# Fitting a minibinder to a RelE/StbE toxin

The surface this binder covers is a patch of beta strands bordered by loops and the edge of a helix. Hydrophobic and aromatic side chains lie across it, alongside many arginines and lysines. It belongs to a bacterial mRNA interferase of the RelE/StbE family, the toxin of a type II toxin-antitoxin system.

Target sequence: MTDFRIFETDQFQEDLKQIARSGMPKILHKLSEYVYPQLRSNPATGANIKRLKGQYSDLWRYRIGAWRFFYRIDEKSRVVSMVTAVHRSSPY

The binder has 87 residues and meets the toxin with its first and third helices.

Starting design: QKFNLMQELVELVLIAMHRLFKAKVDEEFIREMEKFGKSFFKRVGASEEVDENTDEEEIFKLDDEFLDEGLSFGFKYQARKAAEEAQ

A model of the two together, with the target as the first chain:
Amino acid sequence: MTDFRIFETDQFQEDLKQIARSGMPKILHKLSEYVYPQLRSNPATGANIKRLKGQYSDLWRYRIGAWRFFYRIDEKSRVVSMVTAVHRSSPY
Amino acid sequence: QKFNLMQELVELVLIAMHRLFKAKVDEEFIREMEKFGKSFFKRVGASEEVDENTDEEEIFKLDDEFLDEGLSFGFKYQARKAAEEAQ
């Protein structure tokens, strides 16, 4: 049984760059220390994890405070694709 | 300090629609999403404005429900607009 592999999309990498330039870099530490280990182990279960309802092609979110990390799970390839990071107060 | 939670949740849904699904976020869509947001808050009995003393756990529960219903509204709106433009 192998862990899931994390893949970061181009959009997600841009989101991380914007976060690194912001005044809120602590979330990047939490992403690497808490979120990614949990997603590698079990991306479908956790108090901070929710599958979005509707017709969204298996879309999930991990919530930390006002941050949401949106991702998809490919069970066959065992890949978690990180799609975007959004803060509730973020401008468009 | 007070802030308008409904407006922040509307912005969250609009950003999510754009980034996740490439939705065009024009002024009409923004206005319709704001109308949905006001209706949502009235229906659930929540105050649009909150302050620093508001329980964060209550805000997070509202955030999740708003995200689910807001995305559903946004998809239905986009489907209707696409159908109108095809005529």
């Amino acid at each position: 049984m192998t862990d899931f592999r994390i893949f970061e999309t181009d959009q997600f990498q841009e989101d991380l760059k914007q976060i690194a330039r912001s005044g809120m870099p602590k979330i990047l530490h939490k992403l690497s220390e808490y979120v990614y280990p949990q997603l590698r182990s079990n991306p479908a279960t956790g108090a901070n994890i929710k599958r979005l309802k509707g017709q969204y092609s298996d879309l999930w979110r991990y919530r930390i405070g006002a941050w949401r990390f949106f991702y998809r799970i490919d069970e066959k390839s065992r890949v978690v694709s990180m799609v975007t990071a959004v803060h509730r107060s973020s401008p468009y | 300090q007070k802030f308008n939670l409904m407006q922040e949740l509307v912005e969250l849904v609009l950003i999510a629609m754009h980034r996740l699904f490439k939705a065009k976020v024009d002024e009409e869509f923004i206005r319709e999403m704001e109308k949905f947001g006001k209706s949502f808050f009235k229906r659930v009995g929540a105050s649009e404005e909150v302050d620093e003393n508001t329980d964060e756990e209550e805000i997070f529960k509202l955030d999740d429900e708003f995200l689910d219903e807001g995305l559903s509204f946004g998809f239905k709106y986009q489907a209707r607009k696409a159908a109108e433009e095809a005529q």

The structures and binding outcomes here are all computational predictions, and none has been measured experimentally. Each design is made from, and compared with, the best one so far, called the incumbent.

## 1. E11I and F21Q

Together, E11I and F21Q in helix 1 are expected to reduce affinity greatly. In the starting design, binder E11 only grazes target S90 and Y92, while F21 rests against target Y56 and L59. The variant cannot be placed reliably, but a polar glutamine plausibly suits that hydrophobic patch poorly.

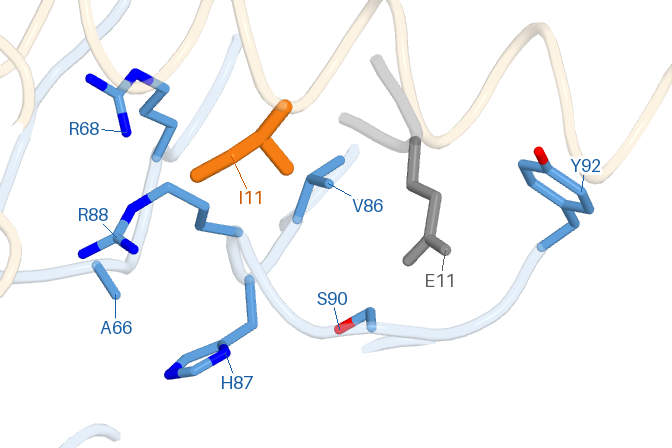
E11I, overlaid on the earlier pose near target S90 and Y92, with the old side chain gray, the new one orange and target residues blue. Throughout, dashed lines are the polar contacts of just the one model drawn; only those that persist from model to model count as bonds in the text.

## 2. L12E and D68G

The pairing of L12E with D68G is expected to reduce affinity. Binder L12 lies against target R68, V86 and R88, and binder D68, in helix 3, forms a salt bridge with target K50. The new binding geometry is uncertain, though putting a charge in a packed position and removing a paired one could each be costly.

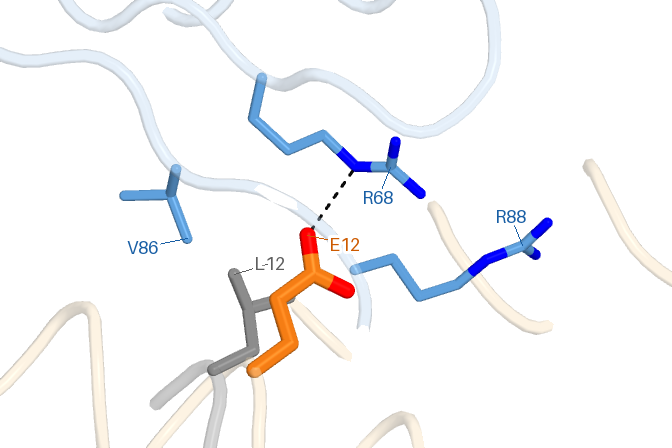
L12E beside target R68, V86 and R88.

## 3. L14F and D63E

With L14F and D63E, affinity is expected to stay about the same, so the starting design remains the incumbent. Binder position 14 loses its contact with target Y92. Binder E63 preserves the aspartate's salt bridges to target R68 and R88 and adds packing against R88. The changes may be individually neutral, or they may cancel.

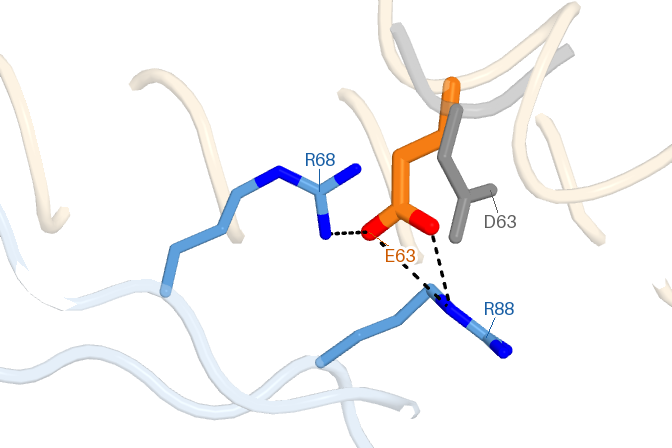
D63E with target R68 and R88.

## 4. L14K and F21R

L14K and F21R are expected to reduce affinity sharply. They remove a leucine that touches target Y92 and the ring that covers target Y56 and L59. No dependable pose emerges, but exchanging hydrophobic side chains for positive charges is probably unfavorable against such a basic surface.

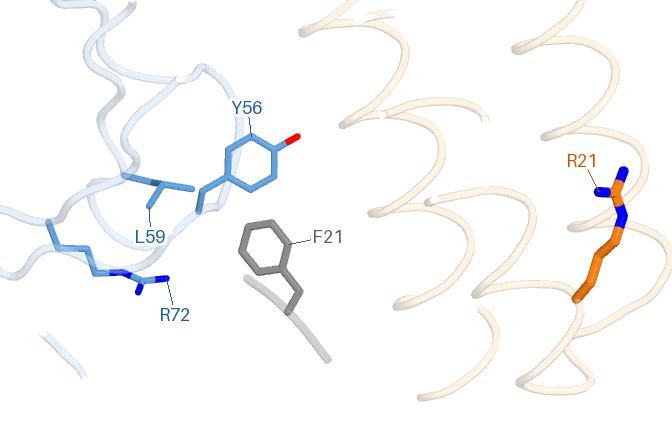
F21R, overlaid on the earlier pose, with target Y56, L59 and R72.

## 5. F3R and D63E

Combining F3R with D63E is expected to enhance affinity greatly, and this design becomes the incumbent. Binder E63 keeps the salt bridges to target R68 and R88. Farther along helix 3, L67 gains packing against target L52, and binder D68 gains a hydrogen bond to the backbone of target K53.

Binder R3, in a loop, sits near the similarly charged target R88, and helix 1 loses some packing, so the contacts do not readily explain so large a gain. Design 3 also contains D63E, which hints that R3 matters, but L14F clouds that comparison.

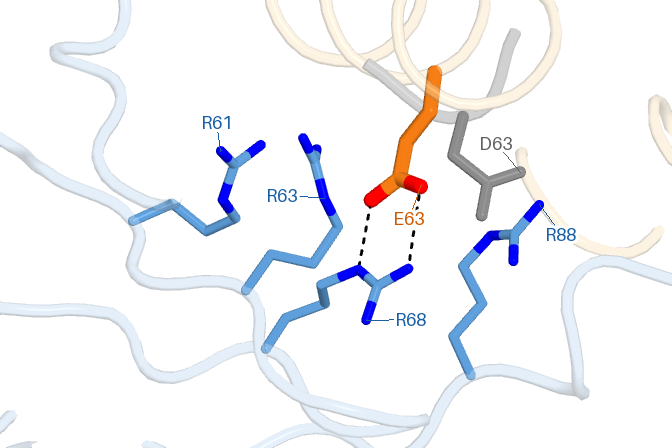
D63E among target R61, R63, R68 and R88.

## 6. E8K and E63Q

Introducing E8K and E63Q is expected to reduce affinity substantially. Binder E8 forms a salt bridge with target R88, which the lysine hardly reaches. Binder Q63 offers R88 a hydrogen bond in place of the salt bridges to target R68 and R88. Lost charge pairing is the likely cause.

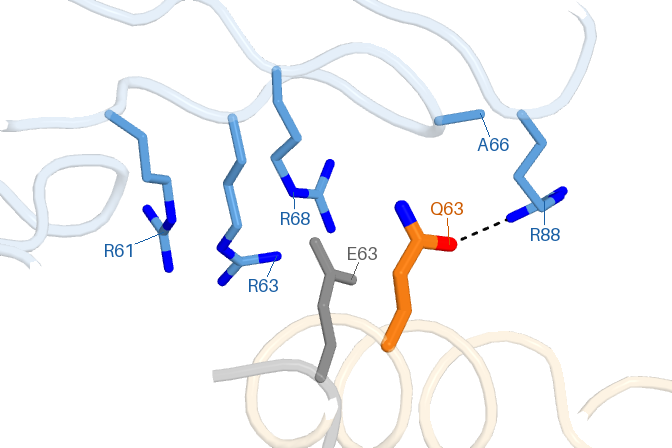
E63Q with target R61, R63, R68 and R88.

## 7. R3V and D68A

A large reduction in affinity is expected from R3V and D68A. Neither new residue holds a steady contact with the toxin. Alanine gives up the aspartate's salt bridge to target K50 and its hydrogen bond and packing with target K53. That is the more obvious loss, although removing binder R3 may contribute.

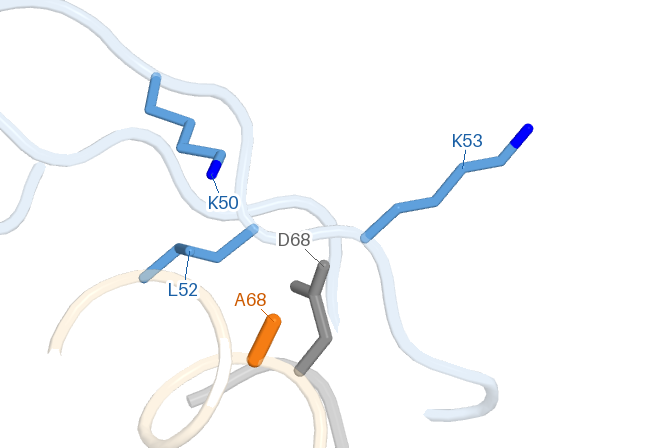
D68A beside target K50, L52 and K53.

## 8. L20Y and F21R

The neighboring changes L20Y and F21R are expected to reduce affinity. Binder L20 nestles against target L59, F70, V83 and T84. Tyrosine trades F70 and T84 for target Y56 and R72, and hydrogen bonds to target D58. Meanwhile, binder R21 abandons Y56 and merely brushes target Q55 and D58. The new contacts apparently fail to repay the lost packing.

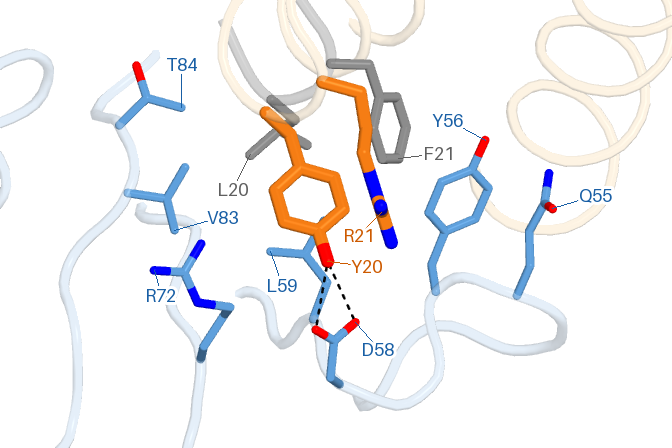
L20Y and F21R with target Y56, D58, L59, R72 and V83.

## 9. E8T and D68E

E8T and D68E are expected to reduce affinity by a wide margin. Binder T8 still touches target R88 but cannot form a salt bridge. Binder E68 keeps the bridge to target K50 while losing the hydrogen bond and packing with target K53. Glutamate's extra carbon may spoil the fit even though the charge is conserved.

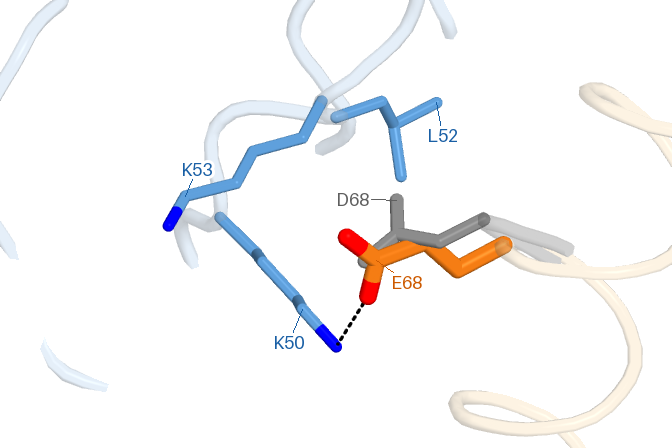
D68E next to target K50, L52 and K53.

## 10. L12P and F21S

This design carries L12P and F21S, which are expected to reduce affinity greatly. Binder P12 still meets target V86 and adds R88, but proline lacks the backbone NH that a helix needs and may distort helix 1. Binder S21 scarcely reaches target Y56, and neighboring L20 slips away from target V83 and T84.

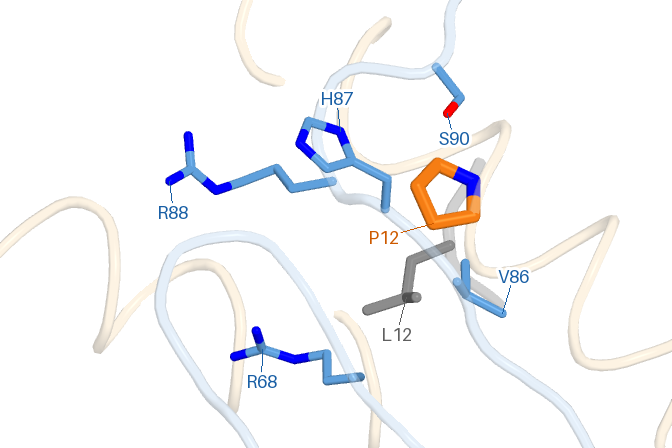
L12P near target V86, H87 and R88.

## 11. L9F and L12M

Reduced affinity is expected with L9F and L12M. Binder F9 reaches target R88, where the leucine has no steady contact. Binder M12 leaves target V86 for R68 and R88, and binder D64 loses its salt bridge to target R63. Packing against flexible arginines may be a poor exchange for those interactions.

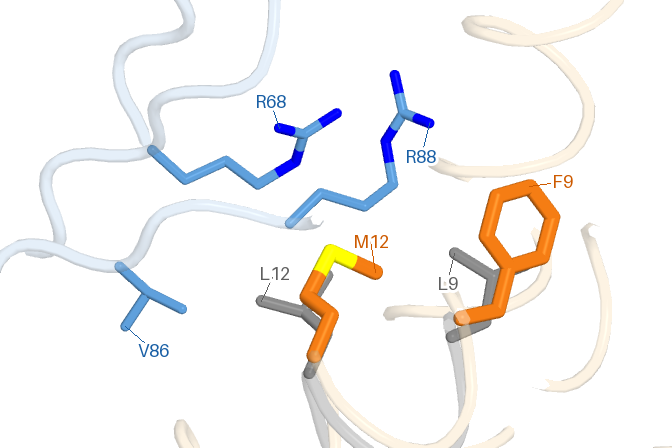
L12M and L9F with target R68, V86 and R88.

## 12. D68E and F75A

In helix 3, D68E and F75A are expected to reduce affinity steeply. This time the glutamate only skims target K50 and K53, losing the salt bridge as well as the backbone hydrogen bond. Binder A75 still touches target Y56 but no longer Q55, and offers far less surface than phenylalanine. Both changes plausibly loosen the hold on this target loop.

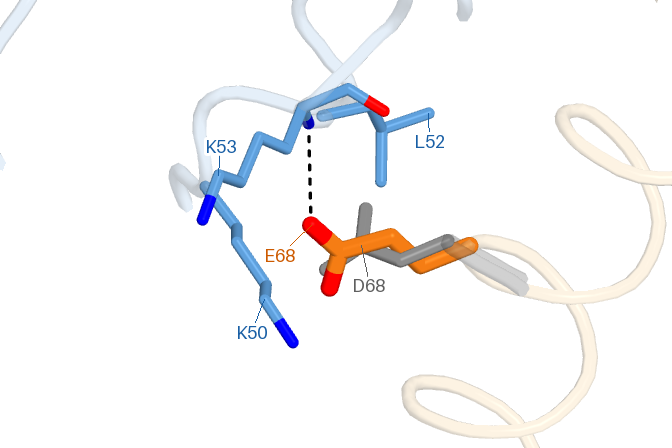
D68E alongside target K50, L52 and K53.

## 13. A16L and F21M

A16L and F21M are expected to enhance affinity, and both join F3R and D63E in the incumbent. Binder A16 barely reaches target F70, whereas leucine packs against it. Binder M21 maintains the contact with target Y56, and binder L20 shifts toward Y56 and away from target F70, V83 and T84. Leucine may fill spare room while methionine keeps position 21 hydrophobic, though neither is tested alone.

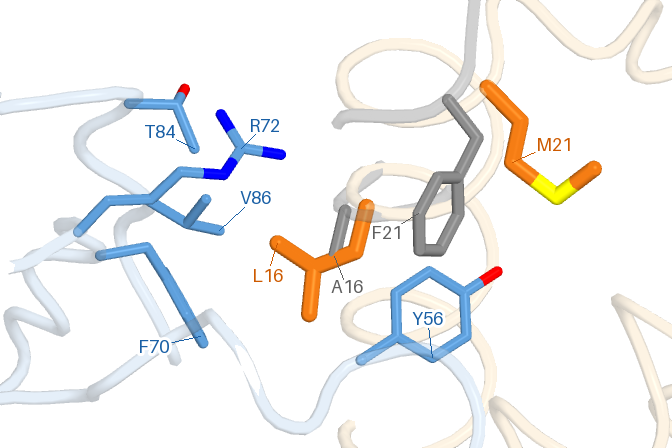
A16L and F21M with target Y56, F70 and nearby residues.

## 14. D68E and L71F

Making D68E and L71F together is expected to reduce affinity greatly. Binder E68 retains the backbone hydrogen bond to target K53 and touches L52, but loses the salt bridge to target K50. Binder position 71 moves from target Y56 to S57, and binder L20 and M21 also leave Y56. New contacts there from binder F75 and K76 seem not to compensate.

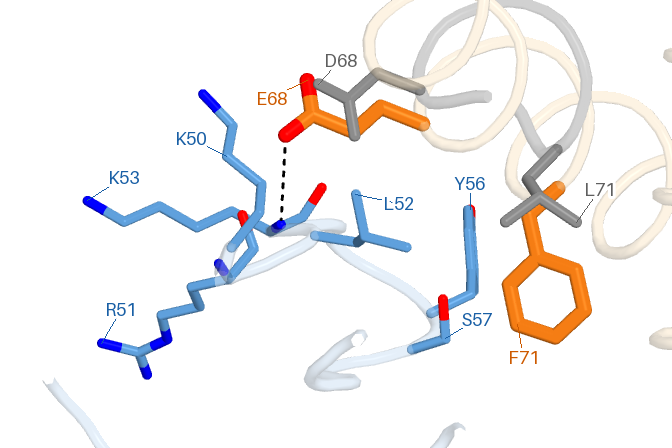
D68E and L71F with target K50, L52, K53, Y56 and S57.

## 15. R19K and F60N

R19K and F60N are expected to leave affinity essentially unchanged, and neither is kept. Like the arginine, binder K19 forms a salt bridge with target D15 and hydrogen bonds to target T84 and the A85 backbone, though it loses target Q11. Binder N60 lies against target R63, as the phenylalanine does. Preserving the main contacts probably accounts for the tolerance.

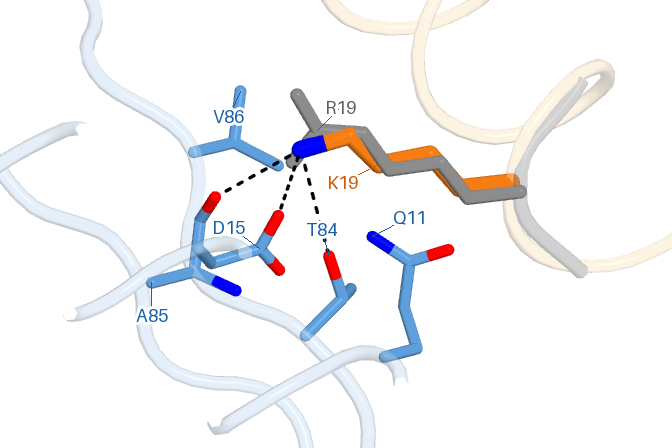
R19K with target Q11, D15, T84 and A85.

## 16. E8K and D64N

The expected effect of E8K and D64N is to reduce affinity. Binder K8 swaps the salt bridge with target R88 for a hydrogen bond to target S90. Binder N64 still touches target K50, but a hydrogen bond to target R61 replaces the salt bridges to R61 and R63. Hydrogen bonding appears to be an incomplete substitute for negative charge here.

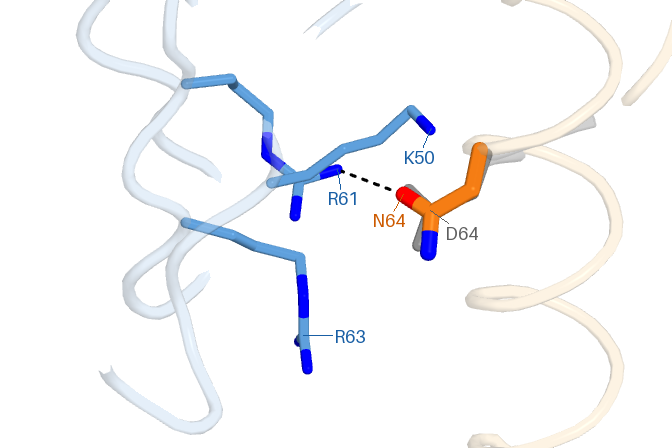
D64N among target K50, R61 and R63.

## 17. E11N and L20V

With E11N and L20V, enhanced affinity is expected, and the incumbent takes on both. Binder N11 packs against target P91, whereas the glutamate has no steady contact. The smaller V20 gives up packing on target Y56 and L59, making only glancing contact with target L59, R72, V83 and T84.

Elsewhere, binder L12 gains target F70 and binder L14 gains target Y92, although binder E8 loses its salt bridge to target R88. Helix 1 may be settling into a better overall fit.

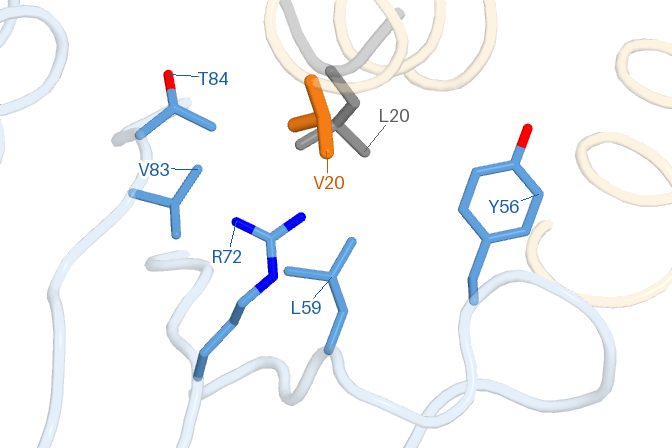
L20V with target Y56, L59, R72, V83 and T84.

## 18. R3E and D64I

R3E and D64I are expected to reduce affinity, so the incumbent stands. Binder E3 turns a like-charge approach to target R88 into a salt bridge. Binder I64, however, can only pack against target K50 and R61, forfeiting the bridges to target R61 and R63. Binder D68 also loses its bridge to K50. The losses along helix 3 seem to outweigh the new pairing.

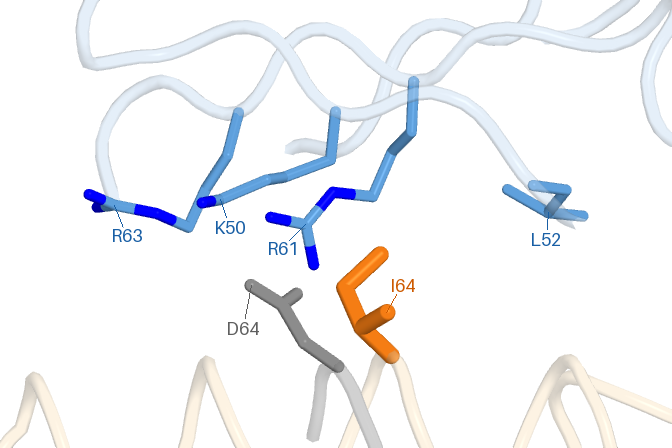
D64I with target K50, L52, R61 and R63.

## What this target wants from a binder

The best overall is design 17, which carries F3R, E11N, A16L, L20V, F21M and D63E. Its interface is confidently modeled, and its predicted affinity is far better than that of the start.

Final design: QKRNLMQELVNLVLILMHRVMKAKVDEEFIREMEKFGKSFFKRVGASEEVDENTDEEEIFKLEDEFLDEGLSFGFKYQARKAAEEAQ

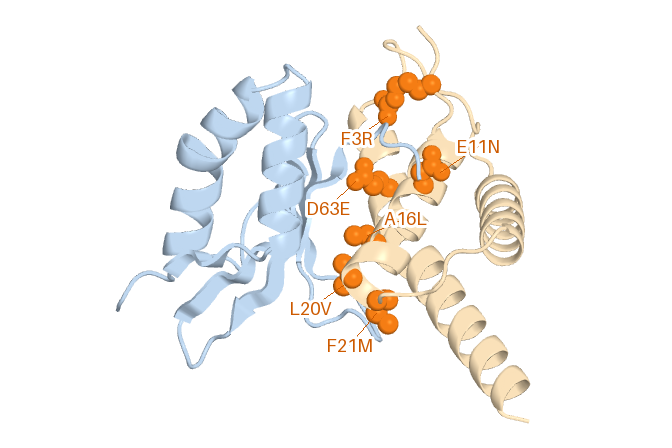
The final complex, with the target pale blue, the binder pale orange and side chains that differ from the start as orange spheres.

The predictions favor acidic side chains along helix 3. Binder E63 pairs with target R63 and R68, binder D64 with target R61 and R63, and binder D68 with target K50 and K53. Length appears to matter at position 68, since every design that replaces its aspartate fares worse, even with glutamate.

They also favor hydrophobic side chains of moderate size on helix 1: L12, I15 and L16 over target F70 and V86, valine at position 20, and methionine at 21. Binder M21, L71 and F75 gather around target Y56, while N11 and L14 meet target P91 and Y92. Position 19 accepts arginine or lysine opposite target D15. Near target R88, the best design has glutamate at 8 and arginine at 3, the latter without a clear structural explanation.

The models disfavor removing the acids at binder positions 8, 63, 64 and 68, placing polar or charged residues at 21, and replacing the leucine at 12. Because every design changes a pair of residues, these preferences are inferences, best supported where the same pattern recurs with different partners.